# Swapping side chains on a minibinder for a bacterial glutathione S-transferase family protein

The target, a bacterial glutathione S-transferase family protein: MRTRIVLKEKNLPFERILMDLPNQEQKEPWYLTLNPYGKVPLLVEKGAWVYESALCNEYLEEKYPTPPLAPTEAGTKAQMRLWVEFCNSQFVPPVVGLVYEILRKPPAERSQEKIDRSKERLNELLPRLEERLQAQDYLVGDYSIADIAFTPFLALCERVGVDLSRFPRTAQWAARLKNRDSYEEVKLGLTA

The starting binder, 63 residues long: MEITFTDTEALKKFVESPENAKLYLEQVKKKHGIDEETDSKAVEKFRKNLLKVLSKMRLVEGN

Here is the predicted structure of the unmutated complex.
Amino acid sequence: MRTRIVLKEKNLPFERILMDLPNQEQKEPWYLTLNPYGKVPLLVEKGAWVYESALCNEYLEEKYPTPPLAPTEAGTKAQMRLWVEFCNSQFVPPVVGLVYEILRKPPAERSQEKIDRSKERLNELLPRLEERLQAQDYLVGDYSIADIAFTPFLALCERVGVDLSRFPRTAQWAARLKNRDSYEEVKLGLTA
Amino acid sequence: MEITFTDTEALKKFVESPENAKLYLEQVKKKHGIDEETDSKAVEKFRKNLLKVLSKMRLVEGN
């Protein structure tokens, strides 16, 4: 989803190939040629193929810099990358944990202990976002791939009942991200 | 000798030959511990899928 948002923001035409992950299509030799880890997403274009969504997004920004989705100053760009890493390594795991327990499991099979731990973890992480967003609308000033990294997971937070009332700047930021046309066009994947 | 590519056009040109595609498929299977027979159907599936994904800008995602 995140790389689709970037492609839409840059108005780049592309075709999607949907892998049958339950049937392990991503482990077929043709795919392993391009991504040896057998994971999605994979971006392919003339001259290159790239895997890992964060790397796909930076590749697209470098090759197609207009409209810009990254700052130009090296220190600020480093902060953008640190926010992407924070999203992927810290924020995503508890959100995915909630999605699995609340949206995938039957109610009778849910672990309330796992739900509580994931919500507690998010409450430990959200103050860092709230503090960053006190004086600016986006994580590194202007809208960037750092904000895009969060967009699908902020939408999932709403669906699984994560309470943002204590984090009003974060809630406003989440609403701005979800109101972009680039997200509206790709959000169908969040219901699957 | 290990066959490697970093460029979509070079890989595309290489696998346009079914014989080259067979060599590359066998290398990929060995690298990933895939112990399946390499028959003409497997070679053609491998070749067709690679040529398809390399033909234009593609985003490969999960369902």

The binder's helices face the target's Trp49 and a helical patch around target Pro29, Trp30 and Thr33. Its strand, near the C-terminus, lies along target residues 15–19 and 42–44. Every structure and binding outcome here is a computational prediction, not a measurement. Each trial is compared with the baseline, the best design so far.

## 1. Binder Leu25

Leu25, in the second helix, rests on target Pro29. What is the verdict on methionine in its place?

Predicted neutral. Methionine also rests on Pro29, and neighbouring binder residues add contacts. Either nonpolar chain seems able to cover the proline ring.

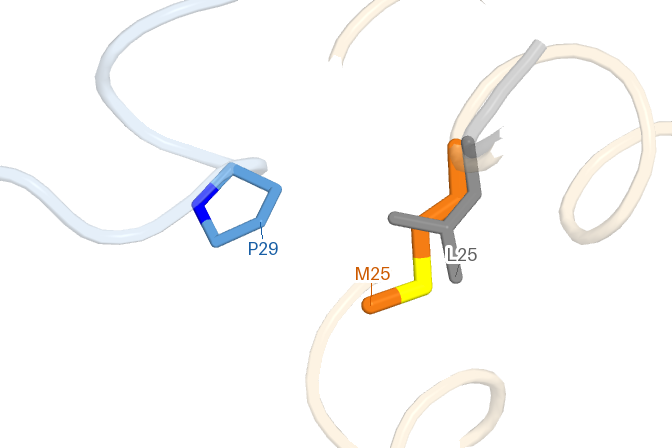
Methionine (orange) in place of binder Leu25 (gray), beside target Pro29 (blue). In every panel, a dashed line is a polar contact in that particular model; a bond that most other predictions lack is treated as absent in the text.

## 2. Binder Leu50

Leu50, in the third helix, sits against target Trp30, Thr33 and Leu34. Does arginine in its place bind more tightly or more loosely?

Far more loosely, the prediction says. No reliable bound arrangement emerges, so the new contacts are unknown. This largely nonpolar patch probably cannot accommodate a long, charged chain.

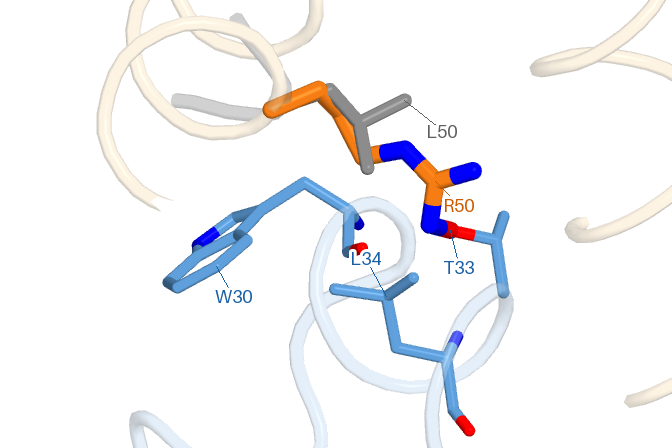
Arginine in place of binder Leu50, with target Trp30, Thr33 and Leu34.

## 3. Binder Leu59

Leu59, on the strand, touches target Thr3, Arg4, Leu7, Phe14 and Leu43, while its backbone hydrogen-bonds to Glu15 and Ile17. How does phenylalanine in its place classify?

Neutral for predicted affinity. The ring keeps all these contacts and adds target Pro41, suggesting room for a larger hydrophobic group but no reward.

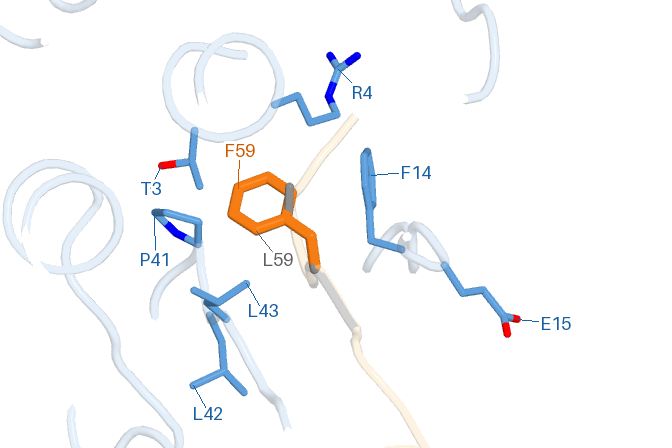
Phenylalanine in place of binder Leu59, with target residues including Arg4, Phe14, Pro41 and Leu43.

## 4. Binder Asn63

The terminal Asn63 forms a backbone hydrogen bond with target Met19. The verdict on alanine in its place?

Neutral, as modelled. Alanine loses that bond and only brushes target Leu18 and Met19, so this last link apparently matters little.

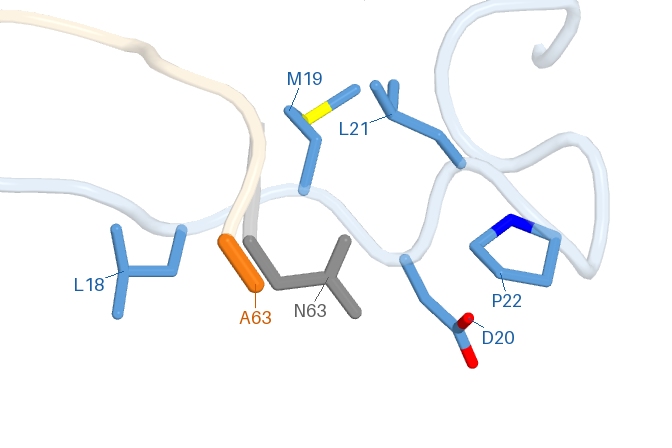
Alanine in place of binder Asn63, near target Leu18 through Pro22.

## 5. Binder Leu59

Leu59 fills the pocket lined by target Leu7, Phe14 and Leu43. Is binding tighter or looser with lysine in its place?

Predicted looser. Lysine leaves the pocket, touching target Ile17 and bonding to the backbone of Val44, while binder Arg58 now pairs with target Glu15's backbone. The strand seems to slip out of register, plausibly to avoid burying a charge where leucine and phenylalanine both fit.

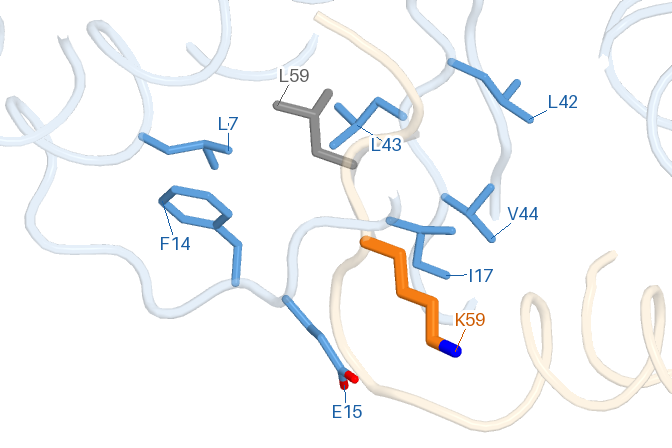
Lysine in place of binder Leu59, with target residues including Phe14, Ile17, Leu43 and Val44.

## 6. Binder Arg58

Arg58, on the strand, lies against target Glu15 and Ile17, with a salt bridge to Glu15 and a backbone bond to Val44. Does lysine in its place enhance affinity, reduce it or neither?

It enhances predicted affinity and joins the baseline. Lysine keeps the same contacts, while binder Lys56 loses its salt bridge to target Glu15 and binder Thr8 its hydrogen bond to target Glu45. These contacts do not explain the gain.

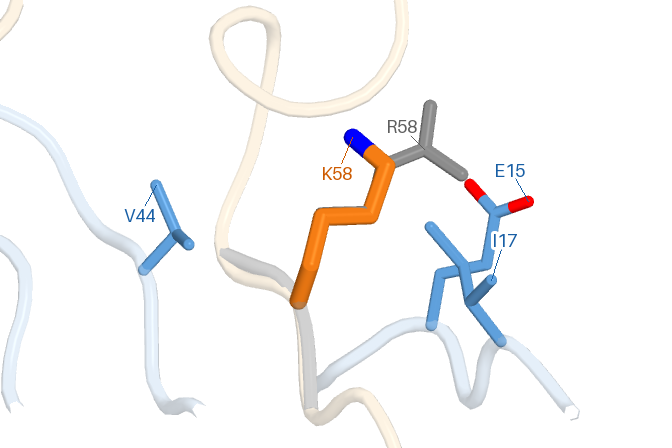
Lysine in place of binder Arg58, with target Glu15, Ile17 and Val44.

## 7. Binder Tyr24

Tyr24, in the second helix, leans on target Thr33. What is the verdict on leucine in its place?

Beneficial in the prediction, so the swap is carried forward. Leucine hardly reaches Thr33, but binder Val28 now meets it. Removing the bulky ring may let the helix settle better.

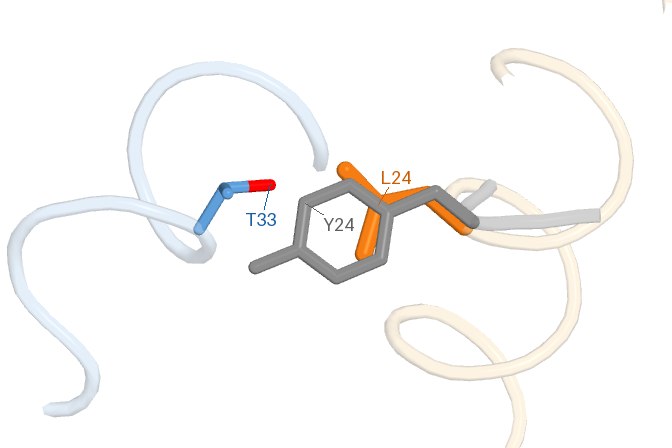
Leucine in place of binder Tyr24, beside target Thr33.

## 8. Binder Met57

Met57, in the loop before the strand, contacts target Phe14, Glu45 and Tyr64 and bonds to Glu15's backbone. Would serine in its place tighten or loosen binding?

Neither; predicted binding is about the same. Serine retains only Phe14 and the backbone bond, and binder Leu59 loses contact with Phe14. The long side chain appears dispensable.

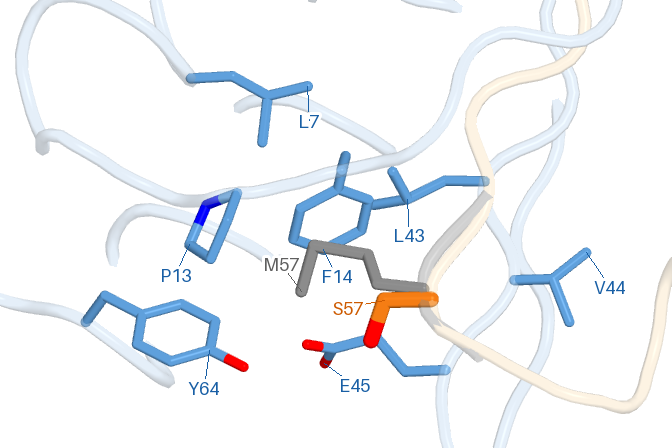
Serine in place of binder Met57, with target residues including Phe14, Glu45 and Tyr64.

## 9. Binder Asn49

Asn49, in the third helix, lies against target Trp30. How does glycine in its place classify?

Strongly affinity-reducing, as computed. Glycine scarcely touches Trp30. Having no side chain, it probably leaves the ring exposed and may also destabilize the helix.

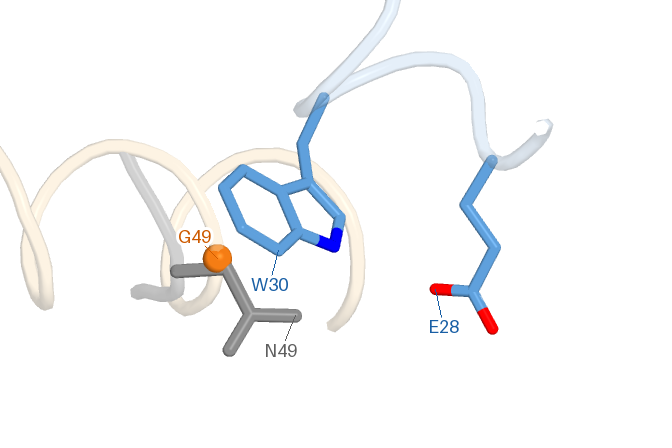
Glycine in place of binder Asn49, with target Glu28 and Trp30.

## 10. Binder Gly62

Gly62, at the strand's end, only grazes target Leu18, Met19, Leu21 and Val40. The verdict on glutamate in its place?

Predicted neutral. Glutamate rests against target Leu21 and binder Asn63 reaches target Leu18, but the new charge finds no partner, which may limit any benefit.

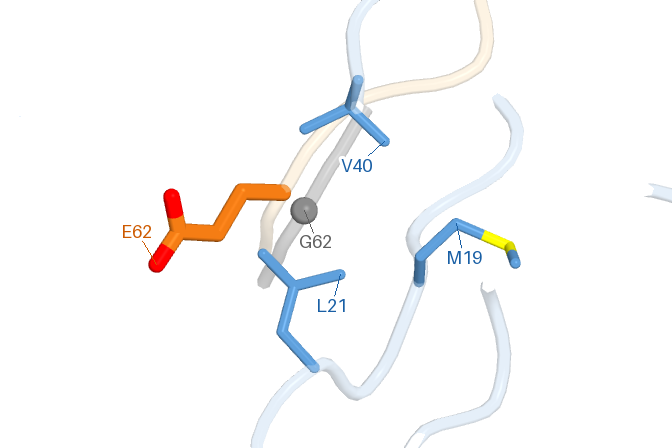
Glutamate in place of binder Gly62, with target Met19, Leu21 and Val40.

## 11. Binder Lys58

Lys58 touches target Glu15 and Ile17 and forms a salt bridge with Glu15. Does isoleucine in its place bind more tightly or more loosely?

About equally well, by prediction. Isoleucine keeps both packing contacts and the backbone bond to target Val44. It cannot form the salt bridge, but binder Lys56 regains its own to Glu15, perhaps compensating.

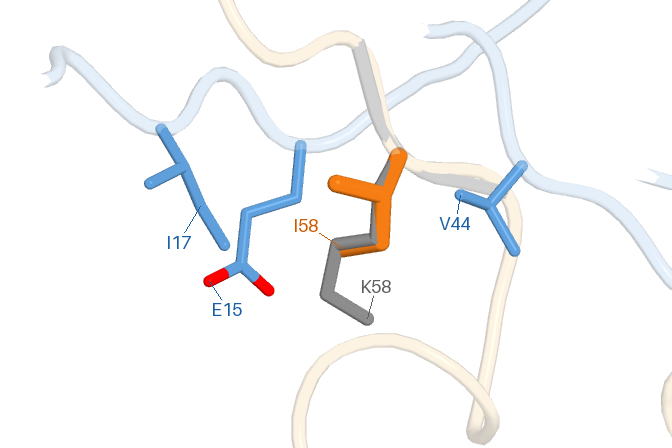
Isoleucine in place of binder Lys58, with target Glu15, Ile17 and Val44.

## 12. Binder Leu11

Leu11, in the first helix, presses against target Trp49. Is serine in its place enhancing, reducing or neutral?

It sharply reduces predicted affinity. Serine is almost out of reach of Trp49, and a small polar group likely cannot replace leucine's hydrophobic cover of that ring.

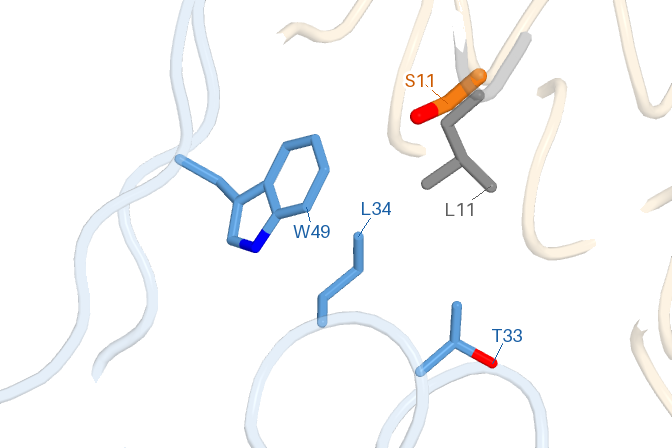
Serine in place of binder Leu11, with target Thr33, Leu34 and Trp49.

## 13. Binder Glu9

Glu9, also in the first helix, lies against target Lys46. What is the verdict on tryptophan in its place?

Detrimental, as modelled. Tryptophan makes no lasting contact with the target. An acidic chain probably suits the neighbouring positive charge better, although Glu9 shows no salt bridge.

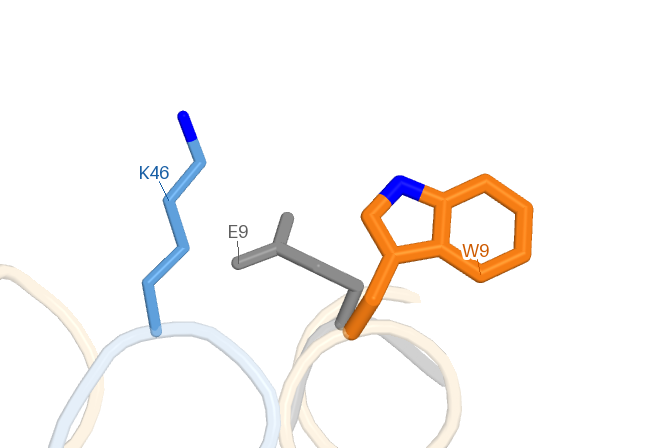
Tryptophan in place of binder Glu9, near target Lys46.

## 14. Binder Asn49

Asn49 still lies against target Trp30. Is binding tighter or looser with valine in its place?

Neither, the prediction says. Valine keeps the Trp30 contact, though nearby contacts shift and binder Lys45 loses its salt bridge to target Glu28. Together with glycine's result, this suggests the position needs a side chain, polar or not.

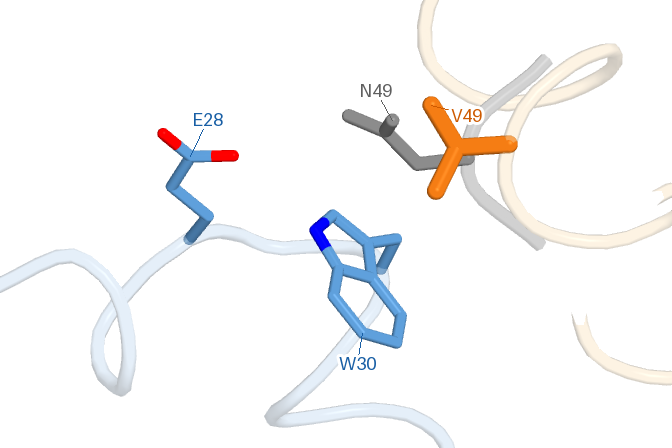
Valine in place of binder Asn49, with target Glu28 and Trp30.

## 15. Binder Lys56

In the baseline, the loop residue Lys56 only skims target Val44. How does glycine in its place classify?

Affinity-enhancing in the prediction, and the swap is kept. Glycine just brushes target Val44 and Glu45, while the distant binder Lys29 gains contact with target Pro29. Local contacts offer little explanation; a more flexible loop may help helix and strand seat together.

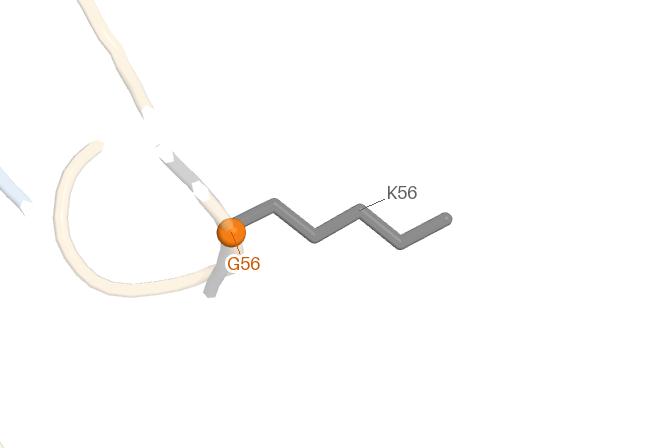
Glycine in place of binder Lys56, with no target residue near enough to draw.

## What does this target want from a binder?

The best design has leucine in place of Tyr24, glycine in place of Lys56 and lysine in place of Arg58. It is predicted to bind far better than the start, with a confidently modelled interface.

Its sequence: MEITFTDTEALKKFVESPENAKLLLEQVKKKHGIDEETDSKAVEKFRKNLLKVLSGMKLVEGN

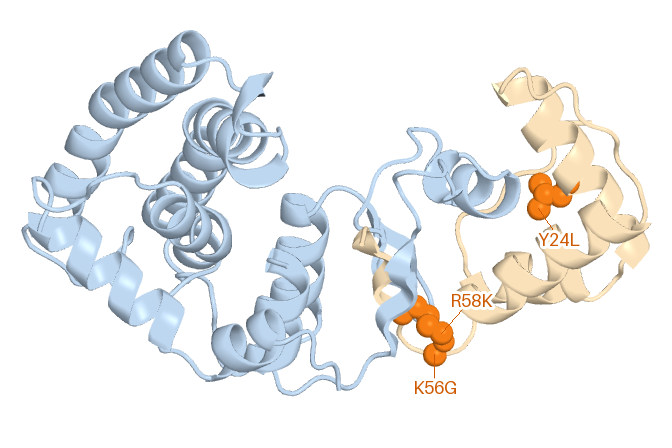
The final complex, with the target pale blue, the binder pale orange and the changed side chains as orange spheres.

The predictions favor a strand, binder residues 58–61, hydrogen-bonded to the target's backbone and anchored by leucine or phenylalanine at 59. On the helices, they favor leucine at 50 against target Trp30, Thr33 and Leu34, leucine at 11 against target Trp49, asparagine or valine at 49 against target Trp30, and glutamate at 9 beside target Lys46.

They also prefer leucine to tyrosine at binder position 24, glycine to lysine at 56, and lysine to arginine at 58, where isoleucine does about as well while Lys56 is present. Positions 25, 57, 62 and 63 tolerate the swaps tried.

The changes to avoid, by these predictions, are a positive charge at binder position 50 or 59, tryptophan at 9, and shrinking 11 or 49 until it no longer covers its target tryptophan.